Mutating a nanobody against a DUF86 domain-containing protein

The target is a DUF86 domain-containing protein from Cyanophyceae: MSLNRDYASVLDIDKAISHIIEYVEGYDRASFFQDSKTQSAVIYQIAIIGEATKRLSQEYRTKYPEIAWSLMAGMRDKLVHDYDNLDLERIWMTVSQAIPDLSNKLKPLLDEINQSWYIPE

The starting binder is this nanobody, numbered sequentially along its chain: QWQLVESGGGLVQAGGSLRLSCTASGFTKRIIGMGWYRQTAGNEREWVALINRAGSTGYADSVKGRFTISRDNAKNTVYLQMNSLKPEDTAVYYCTAVTLPRSGEVIEYWGQGTPVTVSS

Computed backbone of the complex, before any changes:
């Protein structure tokens, strides 16, 4: 896998994280449980995170061992488990706790990517 | 649907200044860099100034010290401050944005261009 493909996957993860944080801003557990539209939007973004994580090379994952790559990949698998059977409590814990934590842990990776792009000759 | 909207072009006397701006919207991928190219009649487009997400900049030798590129990340907007303009700066100025898709092959997007004329 080229490093540019790993970078593209991390950028996709970051964008999906940003969407989730934006979608649930101002929500609590009760309001989230009553808003099926926001639930669907968040589930779609979590699926993107899972798919993008699965596209990362093993070499790249080894470079950042503090990130729970296998747990991130499993996010999508949990979402498609029963199609109509959503675990709203688990989804809420994911968006309220795990996603902000992941956002912080990705900052060094994003710094690397942002600085790796250079002016062509 | 993506857009790059340029503004700020026009007619200016030699020695004058112009400020170009370009706002990006509707992009599905993160923009990793933005910048400006220009084209004079009968020539290929040449790069002018580029800026990445870390804020690092690059300039063509012909504009160093006279042009300054800056970026407002919150608005996905890039600016080109053009000072001490010369007749040879006359061109159509194109905003560009760069994304990195899953293929790993960088994609460059172009605005419609904004004409700048510098009279002597």
């Amino acid at each position: 896998m080229s490093l540019n493909r790993d970078y593209a996957s991390v950028l996709d993860i970051d964008k999906a994280i940003s969407h989730i944080i934006e979608y649930v801003e101002g929500y609590d557990r009760a309001s989230f449980f009553q808003d099926s539209k926001t639930q669907s939007a968040v589930i779609y973004q979590i699926a993107i995170i899972g798919e993008a994580t699965k596209r990362l090379s093993q070499e790249y994952r080894t470079k950042y061992p503090e990130i729970a790559w296998s747990l991130m990949a499993g996010m999508r698998d949990k979402l498609v488990h029963d199609y109509d059977n959503l675990d709203l409590e688990r989804i809420w814990m994911t968006v309220s706790q795990a996603i902000p934590d992941l956002s912080n842990k990705l900052k060094p990776l994003l710094d690397e990517i942002n600085q790796s792009w250079y002016i062509p000759e | 649907q993506w857009q790059l909207v340029e503004s700020g072009g026009g007619l200016v006397q030699a020695g004058g200044s112009l400020r170009l701006s370009c706002t990006a919207s509707g992009f599905t991928k993160r923009i990793i860099g933005m910048g400006w190219y220009r084209q004079t009649a009968g020539n290929e487009r040449e790069w002018v100034a580029l800026i990445n997400r870390a804020g690092s900049t690059g300039y063509a030798d012909s504009v160093k010290g006279r042009f300054t590129i800056s970026r407002d990340n919150a608005k996905n907007t890039v600016y080109l401050q053009m000072n001490s303009l010369k007749p040879e700066d006359t061109a159509v100025y194109y905003c560009t944005a760069v994304t990195l898709p899953r293929s790993g092959e960088v994609i460059e997007y172009w605005g419609q261009g904004t004409p700048v004329t510098v009279s002597s």

All structures and binding effects here are computed predictions, not measurements.

Problem: Explain what P101G, in the binder's CDR3, does to binding.

Solution: It enhances predicted binding, and this variant becomes the running best. Proline and glycine both only graze target A8, but nearby, binder R102 gains a backbone hydrogen bond to target R55. Glycine's flexibility may let the loop settle differently, although binder L50 and L100 lose some packing and binder R30 nears the like-charged target K15.

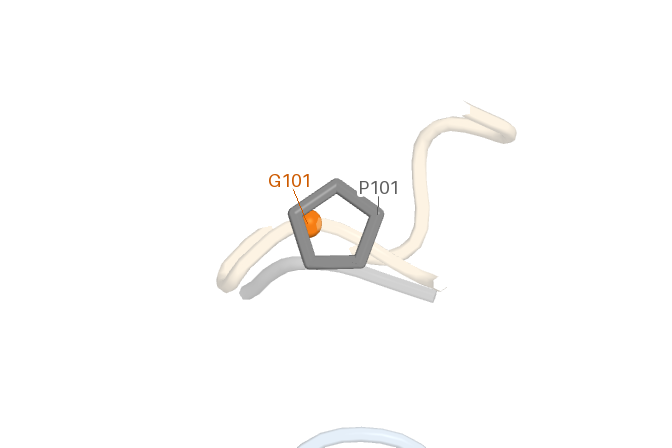
P101G, with the old residue gray and the new one orange; target residues, blue in close-ups, are too distant to be drawn here. Dashes in these pictures mark polar contacts in a single prediction; only those that persist from model to model count as bonds in the text.

Problem: Describe how the V98L variant, altered in CDR3, binds compared with the running best.

Solution: It is predicted to bind far more weakly. Binder V98 rests against target W117, whereas the leucine variant has no reliable bound model. Both side chains are hydrophobic, so the longer leucine probably fits poorly beside the indole ring.

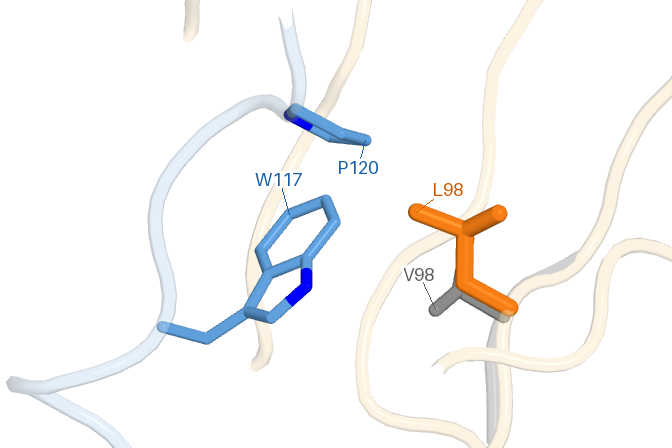
V98L overlaid on the earlier design's pose, with target W117 and P120.

Problem: The claim is that T28D, in CDR1, makes a better binder than the running best. Agree or disagree?

Solution: Disagree; predicted binding is far worse. Binder T28 only brushes target K15, and although aspartate could in principle pair with that lysine, the variant cannot be placed with confidence. So faint an original contact does not explain the loss.

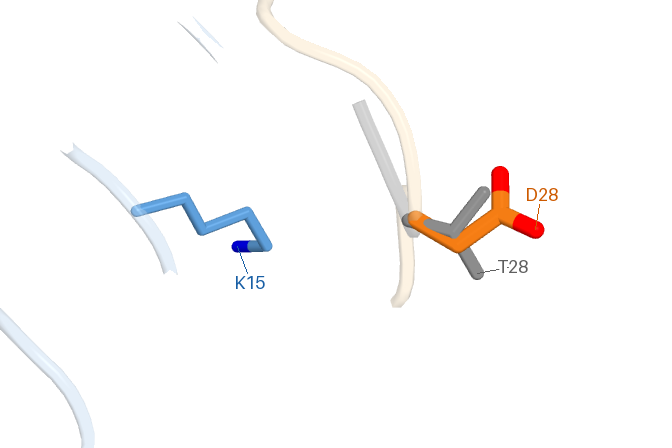
T28D overlaid on the earlier design's pose, with target K15.

Problem: Is binding preserved with the CDR2 mutation N52L?

Solution: No, it is predicted to fall sharply. Binder N52 lies against target W117 and hydrogen-bonds to its backbone. Leucine is similar in size but has no polar group to make that bond, which may be why no convincing complex emerges.

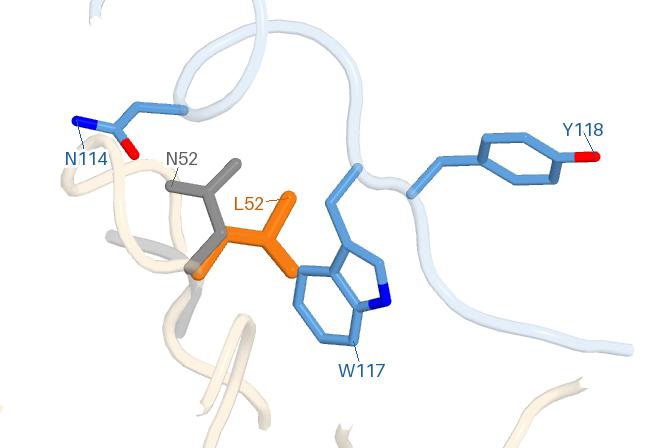
N52L overlaid on the earlier design's pose, with target N114, W117 and Y118.

Problem: Is binding enhanced by R30K+R53K, in CDR1 and CDR2?

Solution: No, predicted binding is essentially unaltered, and neither mutation is kept. Binder K30 retains the salt bridge to target D14 but gives up arginine's contacts with target L11, K15 and S18. Binder K53 still lies against target N114, hydrogen-bonding backbone to backbone. Both positive charges survive, and gains elsewhere, such as binder I32 meeting target Y118, may offset the losses.

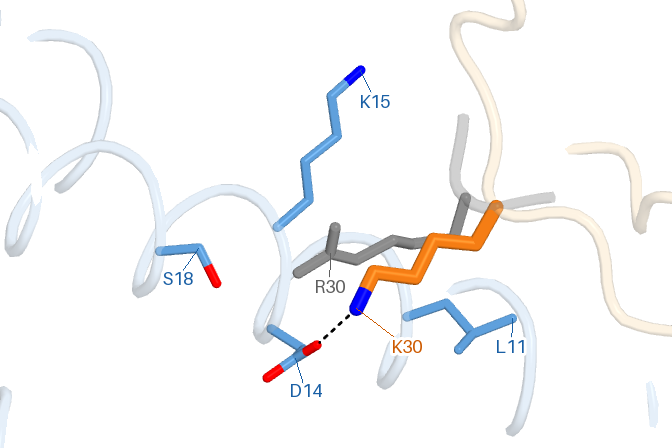
R30K with target L11, D14, K15 and S18.

Problem: Explain what I32L, in CDR1, does to binding.

Solution: It severely impairs predicted binding. Binder I32 sits against target W117, and with leucine the binding arrangement becomes uncertain. The two side chains are isomers, which suggests that the position of the branch matters here as well as hydrophobicity.

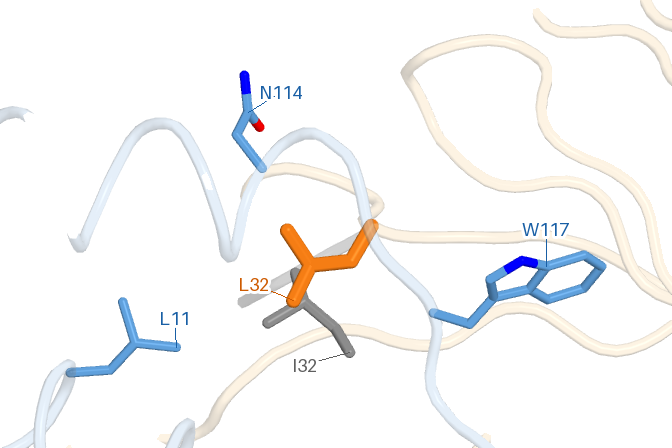
I32L with target L11, N114 and W117.

Problem: Describe how the A54T variant, altered in CDR2, binds compared with the running best.

Solution: It is expected to bind much more weakly. Binder A54 nestles against target N114 and Q115, while the threonine variant yields no trustworthy complex. Threonine branches right next to the backbone and may crowd this close approach.

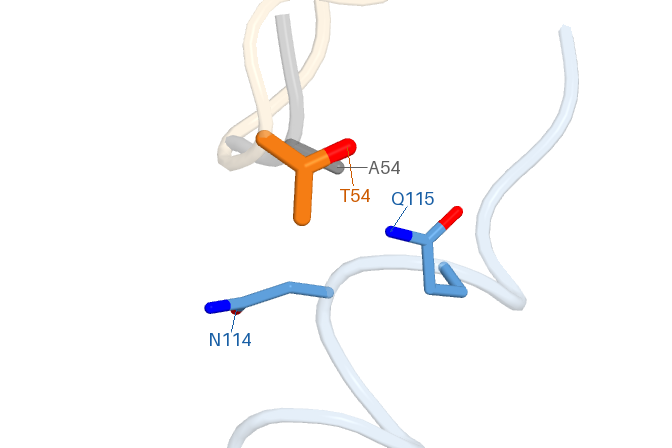
A54T overlaid on the earlier design's pose, with target N114 and Q115.

Problem: The claim is that G101M, in CDR3, improves on the running best. Agree or disagree?

Solution: Disagree; it is predicted to bind worse, so glycine stays. Methionine, like glycine, hardly reaches target A8. Binder R102 gains a salt bridge to target D12, but binder R30 and W47 lose their packing against target K15 and I119, respectively. Since glycine beats both proline and methionine, backbone freedom seems to be what counts here.

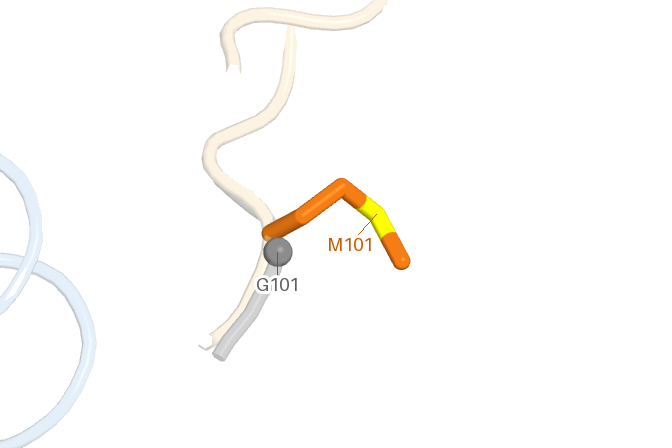
G101M, with no target residue near enough to be drawn.

Problem: Is binding preserved with the CDR1 mutation K29E?

Solution: No, computed binding is greatly reduced. Binder K29 forms a salt bridge with target D12, and the glutamate variant has no dependable placement. Reversing the charge probably turns that attraction into repulsion between carboxylates.

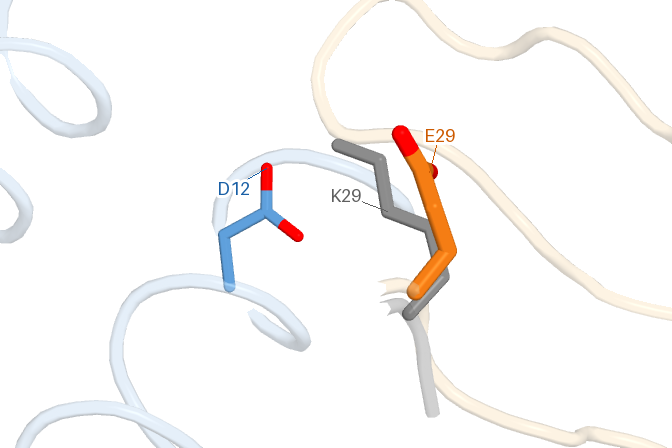
K29E overlaid on the earlier design's pose, with target D12.

Problem: Is binding enhanced by I32L+G104N, in CDR1 and CDR3?

Solution: No, it is predicted to be greatly diminished, with no credible bound structure. In the running best, binder I32 contacts target W117, and binder G104 makes a backbone hydrogen bond to target N4. I32L alone is already very damaging, so this trial says little about G104N.

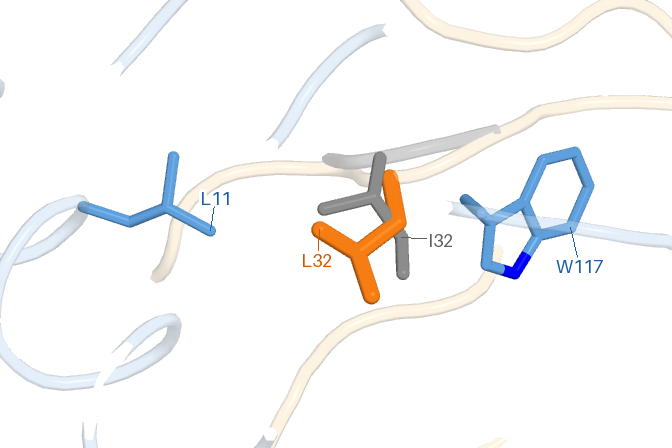
I32L, from the double variant overlaid on the earlier design's pose, with target L11 and W117.

Problem: Explain what R53Y, in CDR2, does to binding.

Solution: It strongly impairs modelled binding. Binder R53 leans on target N114 and hydrogen-bonds to it, whereas the tyrosine variant cannot be positioned reliably. A rigid ring may be hard to accommodate where a flexible arginine or lysine can bend aside.

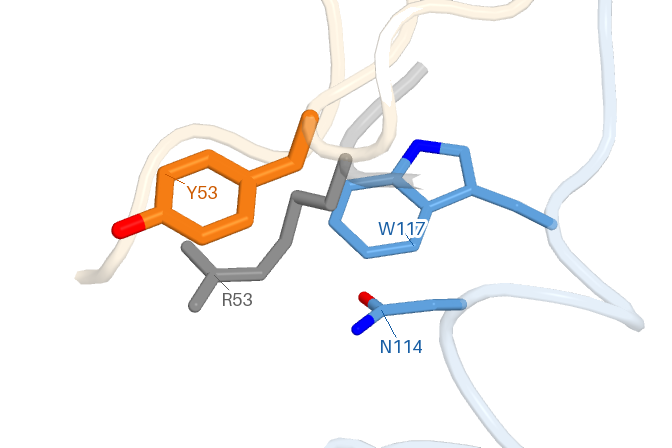
R53Y with target N114 and W117.

Problem: Describe how the G58Q variant, altered in CDR2, binds compared with the running best.

Solution: It is predicted to bind more tightly, and G58Q joins P101G in the running best. Binder G58 scarcely reaches target I119, but glutamine extends to target W117. Binder L50 also meets that tryptophan and binder I32 gains target Y118, while binder W47 loses target I119. Fuller coverage of the target's aromatic rings plausibly accounts for the gain.

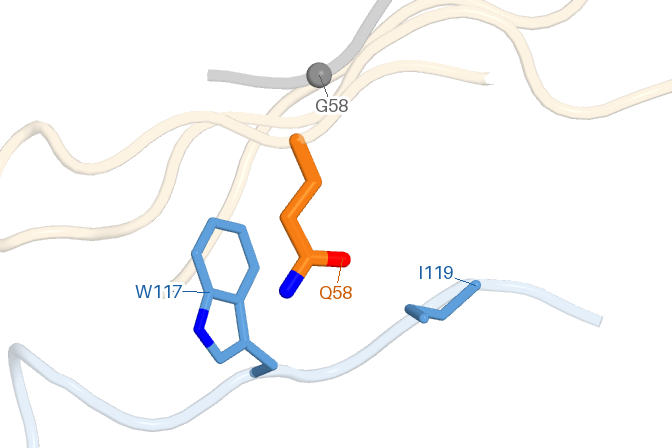
G58Q with target W117 and I119.

Problem: The claim is that A54K, in CDR2, makes a better binder than the running best. Agree or disagree?

Solution: Disagree; predicted binding is about equal, and alanine stays. Binder K54 keeps alanine's backbone hydrogen bond with target N114 and its packing against target N114 and Q115, and adds a salt bridge to target D111. The cost of desolvating and ordering lysine may cancel that attraction. Its tolerance suggests that threonine's trouble is branching more than size.

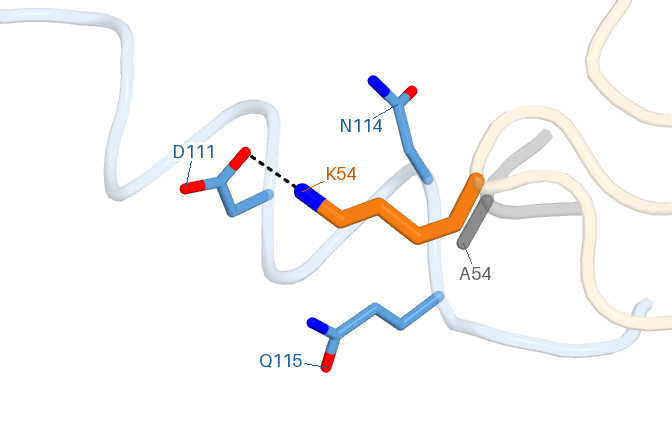
A54K with target D111, N114 and Q115.

Problem: Is binding preserved in R53G+E105R, which alters CDR2 and CDR3?

Solution: It is preserved and improved in the prediction, and both mutations enter the running best. Binder G53 loses arginine's side-chain contacts with target N114 but keeps the hydrogen bond between their backbones. Neither glutamate nor arginine at binder position 105 touches the target consistently. Elsewhere, binder V106 gains packing against target I119 and P120, while binder R30 and L50 shed some contacts. The benefit may be indirect, and neither mutation can be credited alone.

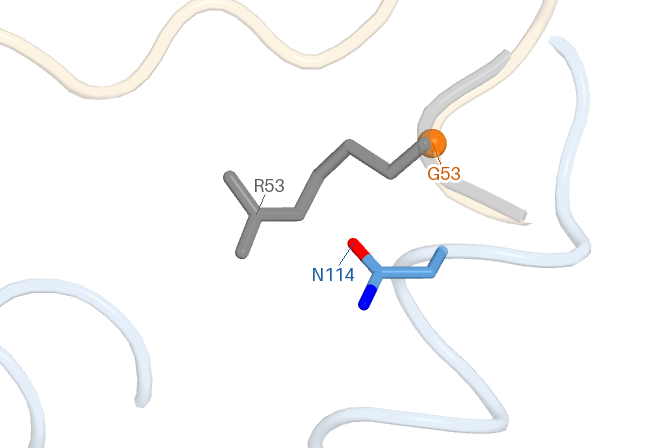
R53G with target N114.

Problem: Is binding enhanced by the CDR3 mutation S103W?

Solution: No, computed binding is essentially unaltered, so serine remains. Binder S103 just skims target R5, whereas tryptophan lies against target R5 and R55. Aromatic rings often pair well with arginine, but the added contact brings no evident advantage here.

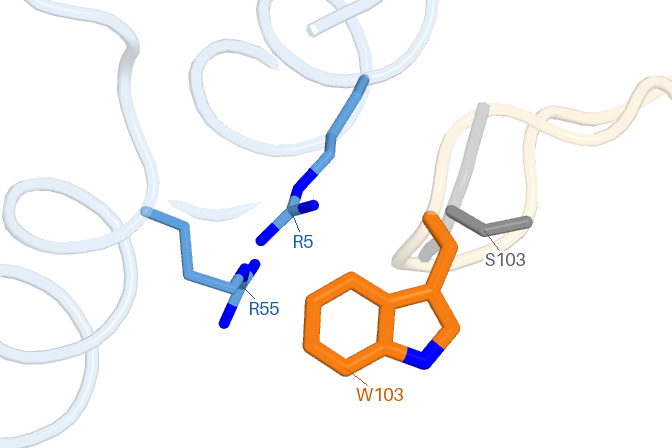
S103W with target R5 and R55.

Problem: Explain what N52H+S56P, both in CDR2, does to binding.

Solution: It drastically impairs predicted binding, leaving no well-defined complex. In the running best, binder N52 hydrogen-bonds to the backbone of target Q115 and rests on target W117, which binder S56 only grazes. Histidine may misplace that bond, or proline may distort the loop; the trial cannot separate the two.

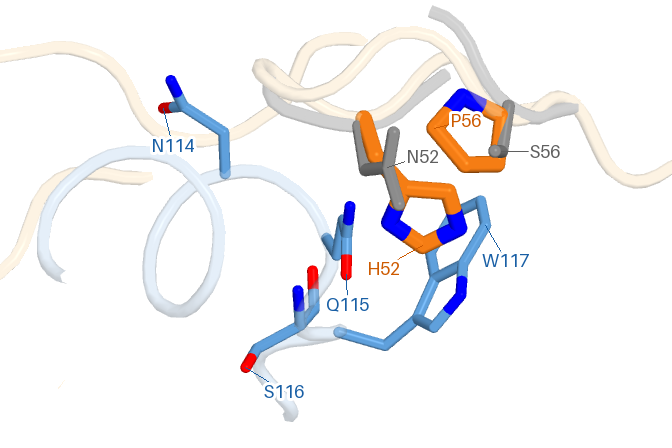
N52H+S56P overlaid on the earlier design's pose, with target N114, Q115, S116 and W117.

The best design overall carries R53G+G58Q+P101G+E105R and is predicted to bind far better than the start: QWQLVESGGGLVQAGGSLRLSCTASGFTKRIIGMGWYRQTAGNEREWVALINGAGSTQYADSVKGRFTISRDNAKNTVYLQMNSLKPEDTAVYYCTAVTLGRSGRVIEYWGQGTPVTVSS

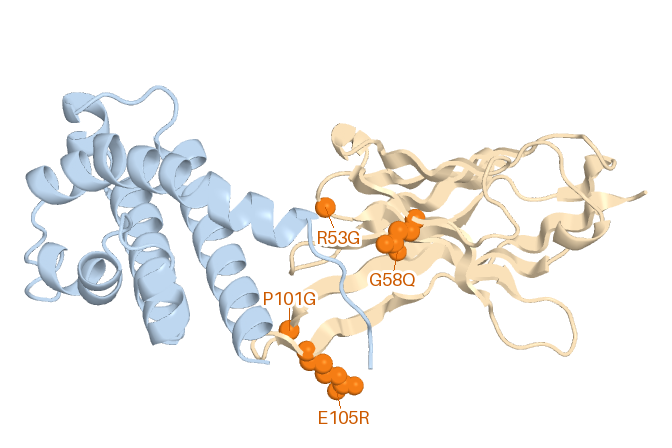
The whole final complex, with the target pale blue, the binder pale orange and the side chains that differ from the start as orange spheres.

The predictions favor a binder that covers the target's loop from W117 to P120 with well-fitted side chains. Binder L50, N52 and Q58 gather around target W117, binder I32, L100 and V106 meet target Y118, and V106 extends to target I119 and P120. Asparagine suits binder position 52, probably because it also hydrogen-bonds to the target's backbone, and glutamine at 58 supplies reach that glycine lacks. Along the target's helix, the predictions favor positive side chains at binder positions 29 and 30, facing target D12 and D14.

They also favor glycine at binder position 101 and small or flexible residues at 53 and 54, whose backbones bond to target N114, though glycine at 53 is supported only together with arginine at 105. The changes to avoid in the binder are acidic residues at 28 or 29, leucine at 32, 52 or 98, tyrosine at 53, threonine at 54, methionine at 101 and the pair N52H+S56P. Added contacts, like those of lysine at 54 or tryptophan at 103, do not by themselves mean tighter predicted binding.